# A minibinder against Peptidase C13

The target is Peptidase C13 from Alphaproteobacteria.

Target sequence: MSRMSWLVKGCLAAAVAGFAAGCAQTSTLTAPAVPAAQGSTSLQPATWKALLVAADDAQPVFSNAVDALRERLMAFGLSAGDISVLKADSSVRDAVADRRNIERQRERLAGPPGAGCFVFITSHGYPRGGLVVARSRAVIGPGYLDQLLDQACGERPTVVVASGCFSGVYTADRGMRRPNRVILAAARSDLPSFGCGAQERYTYYDRCFLESLRRGAPWQSIVDGIRVCVDAQERRRGDPASHPQAFIGGGVAQLTAF

Starting binder sequence: MDREKLEKIIREQLEKYFPDVDVEEVVEKIADLVEKNQIDLDELDENVIKALSEDFDENDISVIASLSQILYYVRRKLR

Modelled complex:
């Protein structure tokens, strides 16, 4: 199957060989078939392509999160060429977060089979619609995002972080929920997420994502850390709970961050 | 909830997201909609959002999304 087959490639070595014993002994060669424990590490993408989008500039929090995340990914070992950045407030025409430039990123997210595909979008959220792309006066709907990811990332291990109010629409959409995808959303589809006032450095979700992101950590562990962190921010500030959402596809259950 | 208290809650939210805008006309419009029970984020968003956005840059989807978040917050405070 699709992305499951990527992870199962470790099992491909299904050949597995090492056992018949006899002669071609055994070849250690046939056994590594990529075992699950080592497979956890050997099924991991060797390289990553990343797209970071601050899709609104009504508040500074969105660009701030993208800048901080770019620095973090470079510290994890991604090159500048592996990271594409789009911002609503960019003075560089080809780096503006508009619909045209987002669609052009299909080419820059392309990579060899098995390369990781990471998309981070932070913006205001439109109820029941998705994240806002302010420069295009448009919304990124779940169907649109599914098509974009399918065309850009295909069956590769894919992580998408959708940070904004009501962003649980992306984890709830059946078309988005592919086996090769990790989907993180800042809130339930019917709830806002907070921290995007004019005087904030980051939204609560983006701050907690940055604090929880650790190279090599399982994505489930990152999800758990985000939930704890966001809940603490909301209680401290007296805001209602947003209940961050996540979907981890069966083919990427063992995927680690970068 | 009395009108003055309602307007205070609405004004605080609007000023948080639109600190450089004179929001008083929008405060009055949102308070009117709340009192008429006409805010429904699930079913009537387009008409409510359009009406509210006429006092801003009405074609600015960023403004509309921010207003939607503010309307949700106000509803939660009334519960």
């Amino acid at each position: 199957m699709s992305r499951m087959s990527w992870l199962v490639k470790g099992c491909l070595a299904a050949a597995v060989a090492g056992f018949a014993a006899g002669c071609a002994q055994t070849s250690t060669l046939t056994a590594p078939a990529v075992p699950a424990a080592q497979g956890s590490t050997s099924l991991q993408p060797a390289t990553w392509k990343a797209l970071l989008v601050a899709a609104d500039d009504a508040q500074p929090v969105f660009s701030n999160a993208v800048d901080a995340l770019r620095e973090r990914l470079m510290a994890f070992g991604l090159s500048a060429g592996d990271i594409s950045v789009l911002k609503a407030d960019s003075s560089v025409r080809d780096a503006v977060a508009d619909r045209r430039n987002i669609e052009r990123q299909r080419e820059r997210l392309a990579g060899p089979p098995g390369a990781g595909c990471f998309v981070f979008i932070t913006s205001h959220g439109y109820p029941r619609g998705g994240l806002v792309v302010a420069r295009s006066r448009a919304v990124i709907g779940p169907g649109y995002l599914d098509q974009l990811l399918d065309q850009a990332c295909g069956e590769r291990p894919t992580v998408v972080v959708a940070s904004g109010c009501f962003s649980g629409v992306y984890t709830a959409d059946r078309g988005m929920r592919r086996p090769n995808r990790v989907i993180l959303a800042a809130a339930r589809s019917d709830l806002p997420s907070f921290g995007c006032g004019a005087q904030e450095r980051y939204t609560y979700y983006d701050r907690c994502f940055l604090e929880s992101l650790r190279r090599g950590a399982p994505w489930q562990s990152i999800v758990d850390g985000i939930r704890v962190c966001v809940d603490a921010q909301e209680r401290r500030r007296g805001d209602p709970a947003s209940h961050p959402q996540a979907f981890i596809g069966g083919g990427v259950a063992q995927l680690t961050a970068f | 909830m009395d009108r003055e208290k309602l307007e205070k809650i609405i004004r605080e939210q609007l000023e948080k997201y639109f600190p450089d805008v004179d929001v008083e006309e929008v405060v009055e419009k949102i308070a009117d909609l709340v009192e008429k029970n006409q805010i429904d984020l699930d079913e009537l968003d387009e008409n409510v959002i359009k009406a509210l956005s006429e006092d801003f840059d009405e074609n600015d989807i960023s403004v509309i999304a921010s207003l939607s978040q503010i309307l949700y917050y106000v509803r939660r405070k009334l519960r």

All structures and binding effects described here are computed predictions, and none has been measured.

## Helix 4 and its flanking contacts

Round 1 edits binder Gln69 to Phe. In helix 4, the glutamine rests against target Cys165 and Pro192 and hydrogen-bonds to the backbone of target Ser193. The variant scores about level with the starting design, which remains the incumbent. Its pose is uncertain, so there is no telling whether the ring makes up for the amide's hydrogen bond.

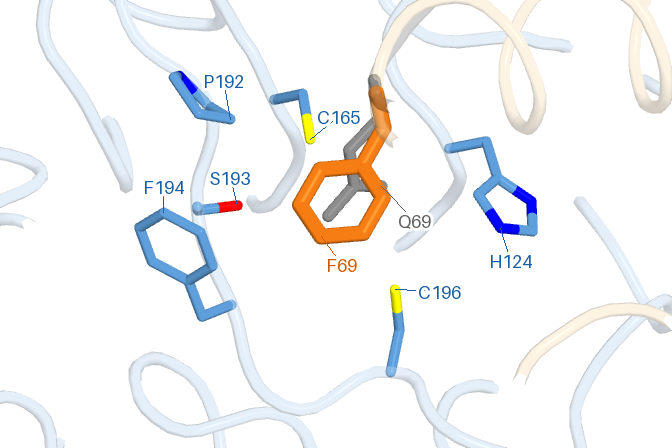
Gln69 to Phe, with the old side chain in gray, the new one in orange, and target residues including Cys165, Pro192 and Ser193 in blue. Throughout, dashed lines are the polar contacts of just the one model drawn; only those that persist from model to model count as bonds in the text.

Round 2 changes binder Ala65 to Ile, one turn earlier, where the methyl group only grazes target His124, Gly125, Tyr126 and Val132. The predicted effect is negative, and alanine stays. No reliable pose emerges, though a branched side chain may be too bulky for this space.

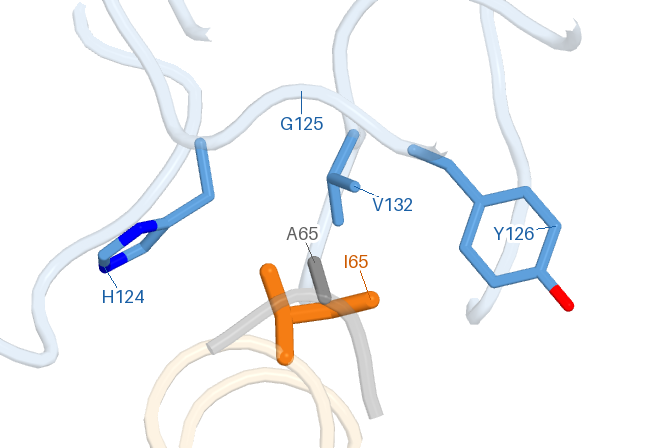
Ala65 to Ile, beside target His124, Gly125, Tyr126 and Val132.

Round 3 takes binder Lys16 to Met in helix 1. The lysine lies against target Gly197 and shares a backbone-to-backbone hydrogen bond with target Ala198. This variant scores below the incumbent and cannot be placed with confidence. Methionine could form the same backbone bond, so the known contacts leave the loss unexplained.

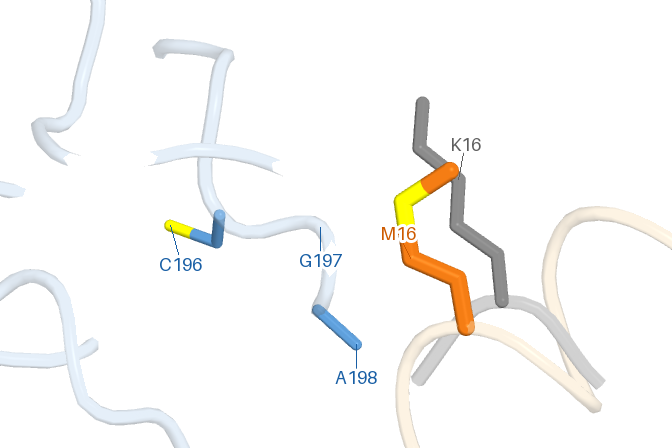
Lys16 to Met, near target Cys196, Gly197 and Ala198.

Round 4 pairs two binder edits, Asp57 to Glu and Ser62 to Tyr. The loop aspartate forms a salt bridge with target Arg137, and the helix 4 serine hydrogen-bonds to target Asp56. Together they score below the incumbent, and both are dropped. Larger side chains could disturb either polar contact, but the pose is uncertain and neither edit can be blamed alone.

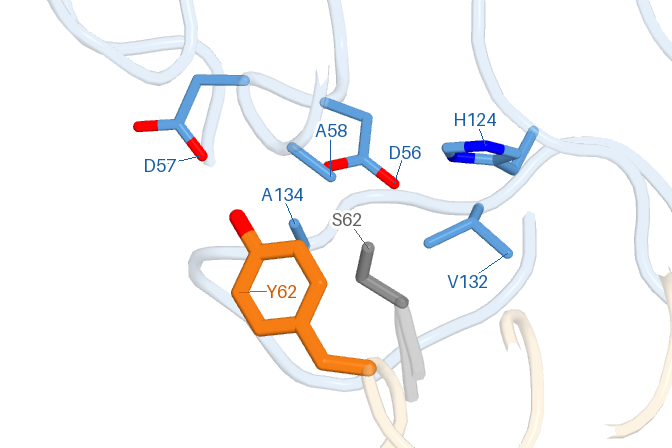
Ser62 to Tyr, with the variant laid onto the earlier pose near target Asp56, His124 and Val132.

## The C-terminal end of helix 4

Round 5 edits binder Arg76 to Trp, where the arginine leans on target Pro240. The predicted effect is large and positive, and the variant becomes the incumbent. Tryptophan covers target Gly238 and Asp239 as well as Pro240. The pose shifts, bringing binder Gln69 against target Phe194 and binder Tyr72 against Pro240. A broad, flat indole probably suits this loop's backbone and proline ring better than a flexible, charged chain does.

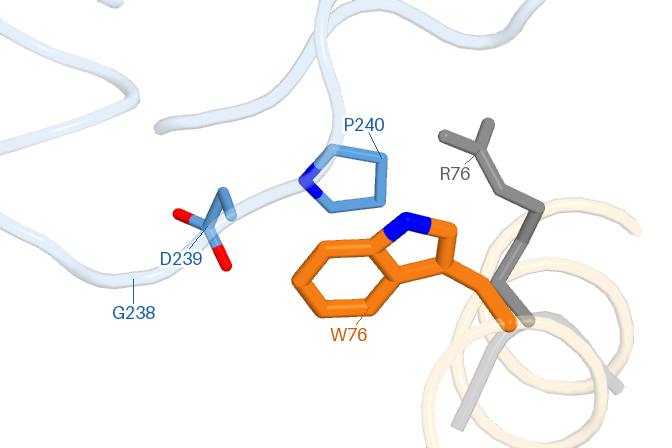
Arg76 to Trp at target Gly238, Asp239 and Pro240, with the old binder laid onto the new pose.

Round 6 changes binder Trp76 to Val, replacing the ring that spans target Gly238 through Pro240. The variant scores below the incumbent. Valine reaches only Pro240, while binder Asn59 gains a backbone hydrogen bond to target Arg137 and binder Lys77 bonds to the backbone of target Gly238. These additions apparently do not repay the lost ring surface.

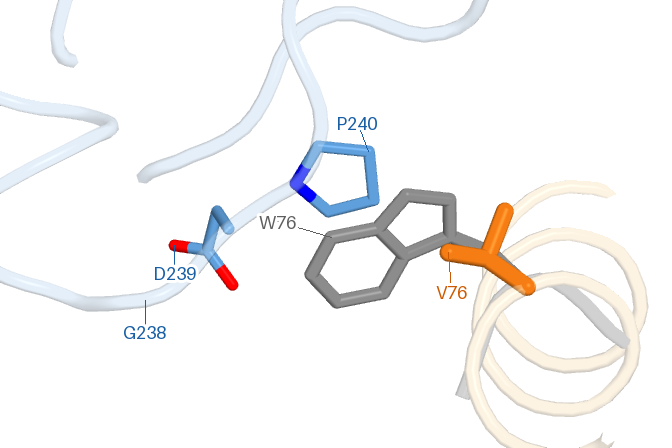
Trp76 to Val, beside target Gly238, Asp239 and Pro240.

Round 7 tries binder Trp76 to Asn against the same stretch of target loop. The predicted effect is strongly negative, so tryptophan is carried forward. Like valine, asparagine touches only Pro240, and binder Lys77 again bonds to the target Gly238 backbone. The steeper drop suggests that nonpolar character matters here along with size.

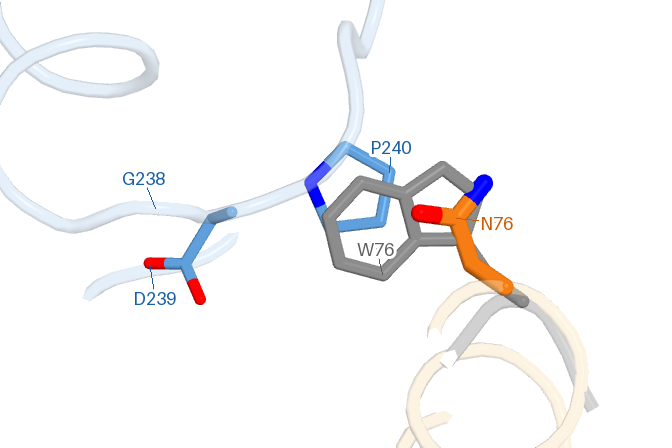
Trp76 to Asn, beside target Gly238, Asp239 and Pro240.

## The side of helix 4 and the periphery

Round 8 takes binder Ser68 to Tyr, at a helix 4 position that touches target Pro127. It scores above the incumbent and replaces it. In a shifted pose, the tyrosine lies against both Tyr126 and Pro127 of the target. Aromatic rings pair well with prolines and other aromatics, which plausibly accounts for the gain.

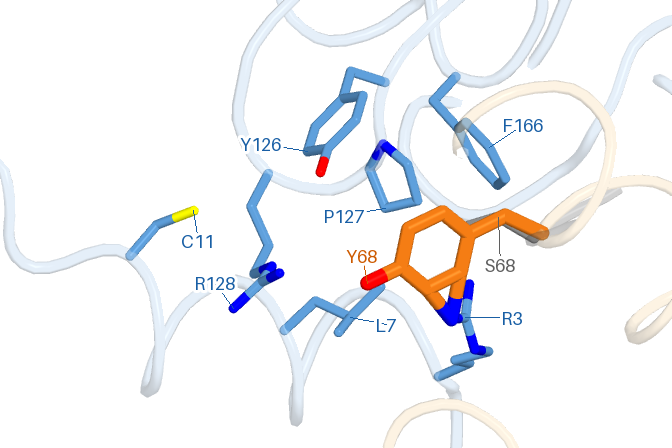
Ser68 to Tyr, with target residues including Tyr126, Pro127, Arg128 and Phe166.

Round 9 edits binder Asp45 to His in helix 3, where the aspartate has no lasting contact with the target. The predicted effect is positive, and His45 joins the incumbent. Histidine makes no stable contact either, but the pose moves: binder Tyr68 trades target Tyr126 for Phe166, and binder Ala65 loses its packing against target His124. The benefit seems indirect, and the contacts do not establish its cause.

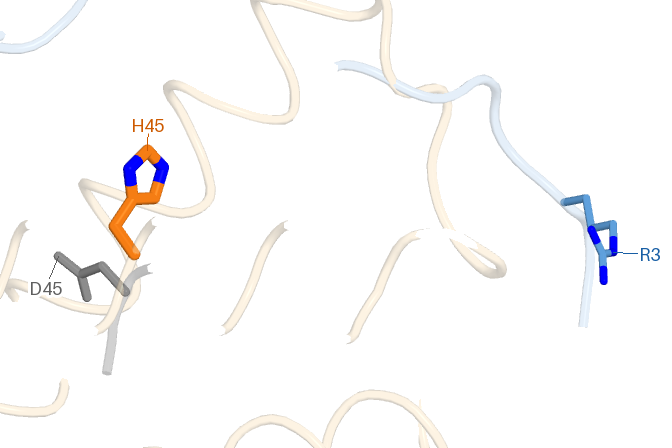
Asp45 to His, shown with target Arg3.

Round 10 changes binder Asp60 to His in the loop before helix 4, also without a persistent target partner. The result scores below the incumbent. Histidine just brushes target Cys11, and in the altered pose binder Val21 meets target Met4 while binder Ala65 meets target His124 and Tyr126. The added contacts do not explain the loss. One possibility is that aspartate stabilizes the start of the helix, as it often does in proteins.

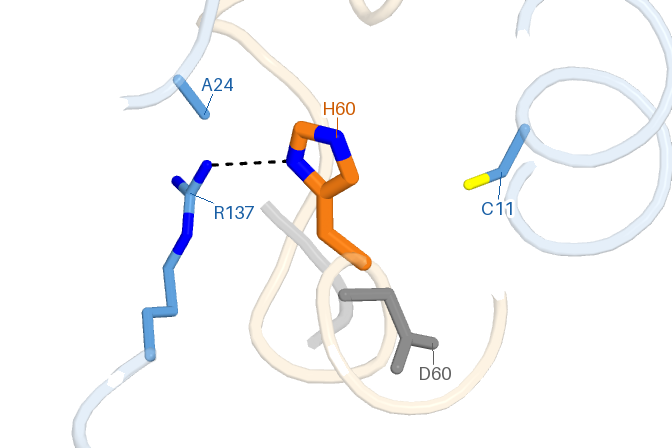
Asp60 to His near target Cys11, Ala24 and Arg137, with the old binder laid onto the new pose.

Round 11 takes binder Val26 to Trp in helix 2, where valine does not steadily engage the target. The predicted effect is neutral, and valine stays. Tryptophan finds no lasting partner either, suggesting that a large ring offers little without a surface to cover.

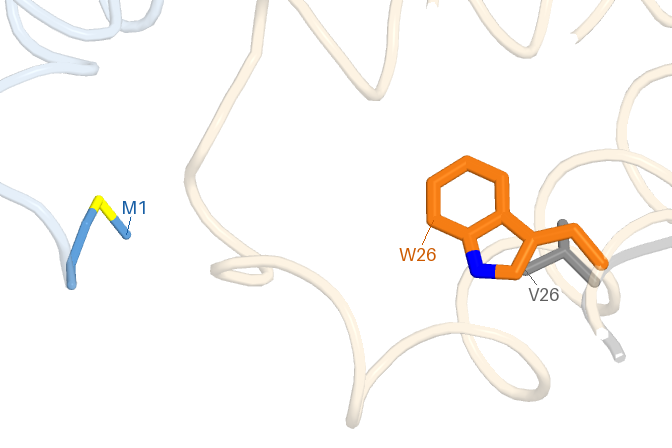
Val26 to Trp, shown with target Met1.

## The front half of helix 4, its loop and the scaffold

Round 12 edits binder Ser62 to Lys. In the incumbent's pose, this serine only lightly touches target Asp56, Ala58, His124 and Val132. The variant scores far below the incumbent. Lysine presses against target Asp56 and Ala134 and forms a salt bridge with the target's Asp57, and the binder shifts. Fitting in the long chain likely costs more than the charge pair returns.

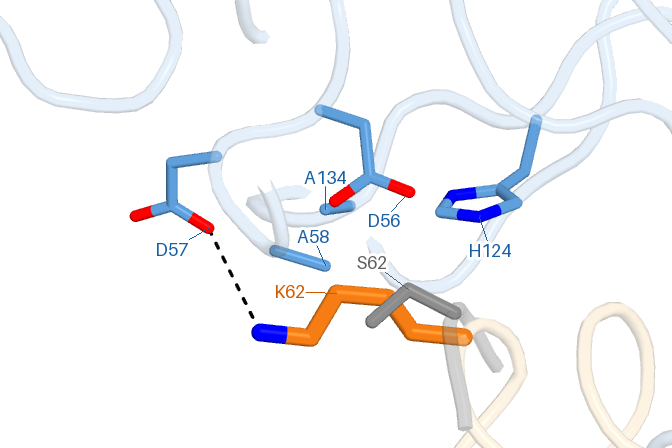
Ser62 to Lys, among target Asp56, Asp57, Ala58, His124 and Ala134.

Round 13 changes binder Glu24 to Phe, a helix 2 position with no regular target contact. It scores about even with the incumbent and is not kept. The phenylalanine also stays out of the interface, consistent with the lack of effect.

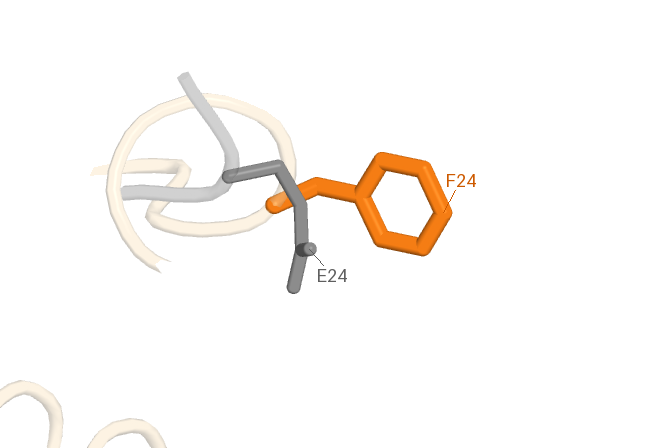
Glu24 to Phe, with no target residue near enough to draw.

Round 14 tries binder Asp57 to Gln. Although this loop residue pairs with target Arg137 in the starting design, it has no dependable contact in the incumbent. The predicted effect is negative. Glutamine gains no partner and the pose shifts, leaving no direct explanation. The short aspartate may help shape the loop, which would also be compatible with round 4.

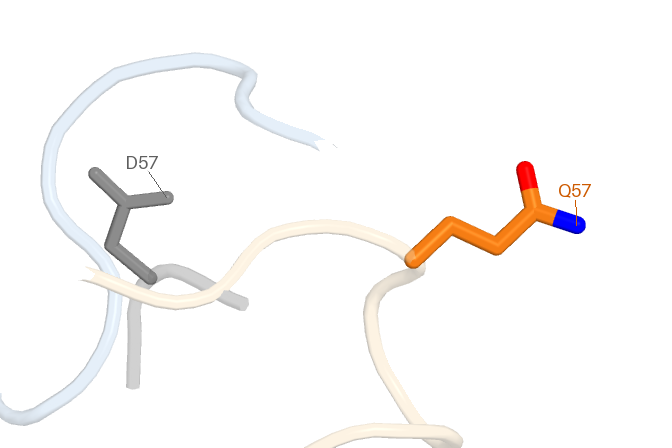
Asp57 to Gln, with the old binder laid onto the new pose and no target residue within drawing range.

Round 15 takes the neighboring binder Glu58 to Asn, again at a position without a stable target partner. This scores far below the incumbent. Asparagine makes no lasting contact, but the binder moves, and its Ala65 gains target His124 while its Tyr68 loses target Phe166. A change in loop shape or charge may be passed along to helix 4.

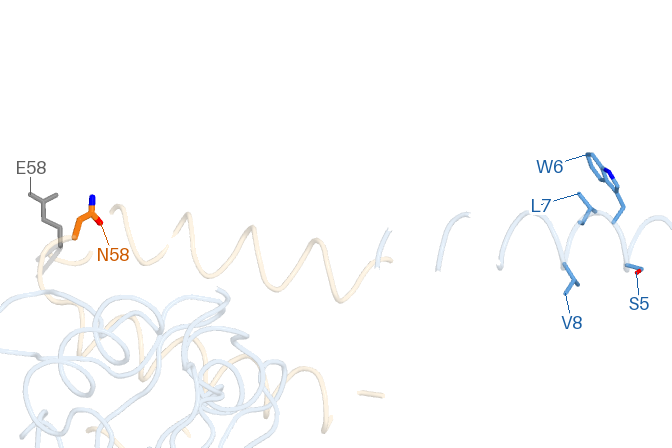
Glu58 to Asn, shown with target Ser5, Trp6, Leu7 and Val8.

Round 16 edits binder Ser62 to Glu, where serine skims target Asp56, Ala58, His124 and Val132. The predicted effect is large and negative. Glutamate lies against target Asp56, putting like charges close together, although binder Gln69 picks up target Pro192. Repulsion probably contributes. Since lysine also fares badly, as does the pair containing tyrosine, limited room is the more general inference.

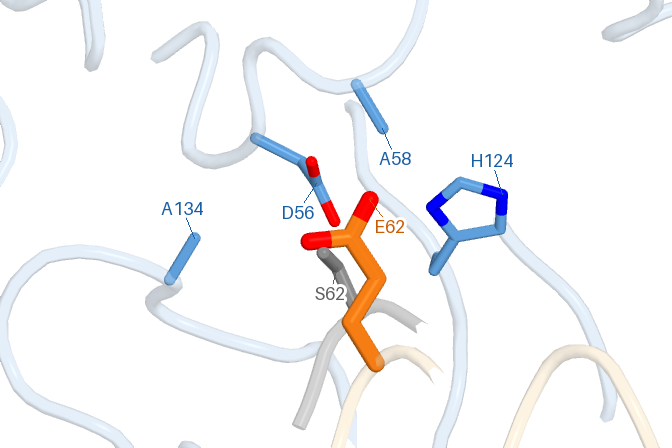
Ser62 to Glu, among target Asp56, Ala58, His124 and Ala134.

Round 17 combines binder Ile64 to Asn and Gln69 to Val, both in helix 4. The isoleucine rests on target Tyr126, while the glutamine touches target Cys165 and Phe194 and hydrogen-bonds to the Ser193 backbone. The pair scores above the incumbent and is kept. Asn64 retains the Tyr126 contact, and binder Ala65 now meets that ring too. Val69 gives up the hydrogen bond and sits against target Cys165, Pro192 and Phe194. A compact hydrophobic group may suit that largely nonpolar patch, but neither edit is tested alone, so the credit belongs to the pair.

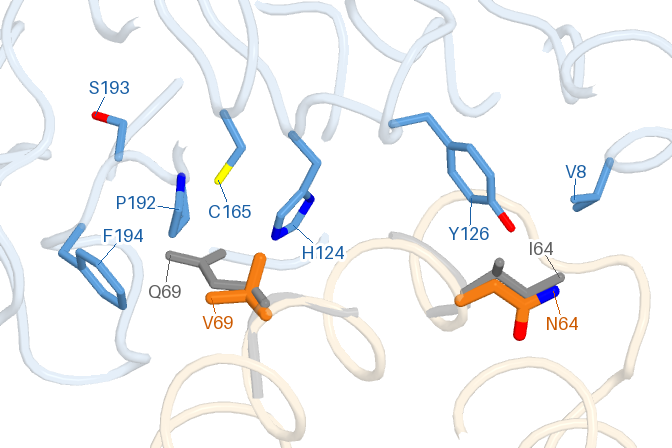
Ile64 to Asn and Gln69 to Val, with target residues including Tyr126, Cys165, Pro192 and Phe194.

## The whole interface

The best design is the round 17 variant, which scores far above the start and has a confidently predicted interface. It carries Asp45 to His, Ile64 to Asn, Ser68 to Tyr, Gln69 to Val and Arg76 to Trp.

Final binder sequence: MDREKLEKIIREQLEKYFPDVDVEEVVEKIADLVEKNQIDLDELHENVIKALSEDFDENDISVNASLYVILYYVRWKLR

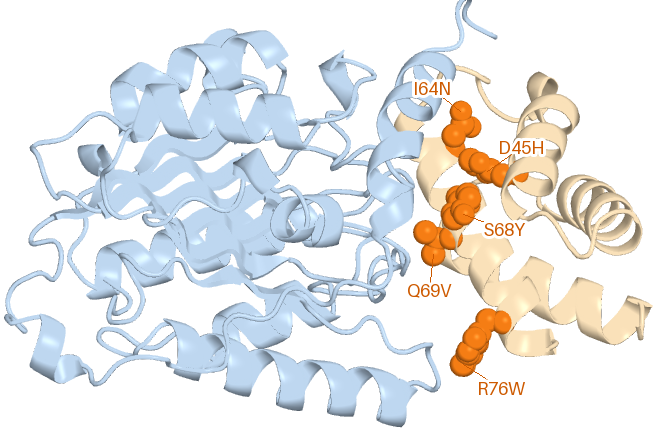
The final complex, with the target in pale blue, the binder in pale orange and the side chains that differ from the start as orange spheres.

The predictions favor a binder that lays helix 4 across the target's loops, with aromatic rings facing its prolines. The clearest preference is for a broad ring at binder position 76, where tryptophan covers target Asp239 and Pro240 and scores above arginine, valine and asparagine. Tyrosine is favored over serine at position 68, against target Pro127 and Phe166. Binder Tyr72 and Tyr73 extend this surface over target Pro192, Phe194 and Pro240, and binder Ile61 sits among target Tyr126, Val132, Arg137 and Ala138, though no round varies these positions.

Between the large residues, the predictions favor compact ones: serine at binder position 62 beside target Asp56, alanine at 65 against target Tyr126, and valine at 69 together with asparagine at 64. Polar contacts complete the modelled interface. Binder Ser66 hydrogen-bonds to target His124, binder Asp57 and Asn59 engage target Arg137, and binder Asp42 pairs with target Arg128. From helix 1, Lys16 and Tyr17 make backbone hydrogen bonds to target Ala198 and Gln59, respectively.

The predictions disfavor a small residue at binder position 76, added bulk at 65, a long side chain of either charge at 62, and methionine at 16. They also favor keeping the binder's acidic loop residues Asp57, Glu58 and Asp60, even when these show no stable contact. His45 is favored for unclear reasons, while aromatic rings at positions 24 and 26 in helix 2 bring no predicted gain in binding.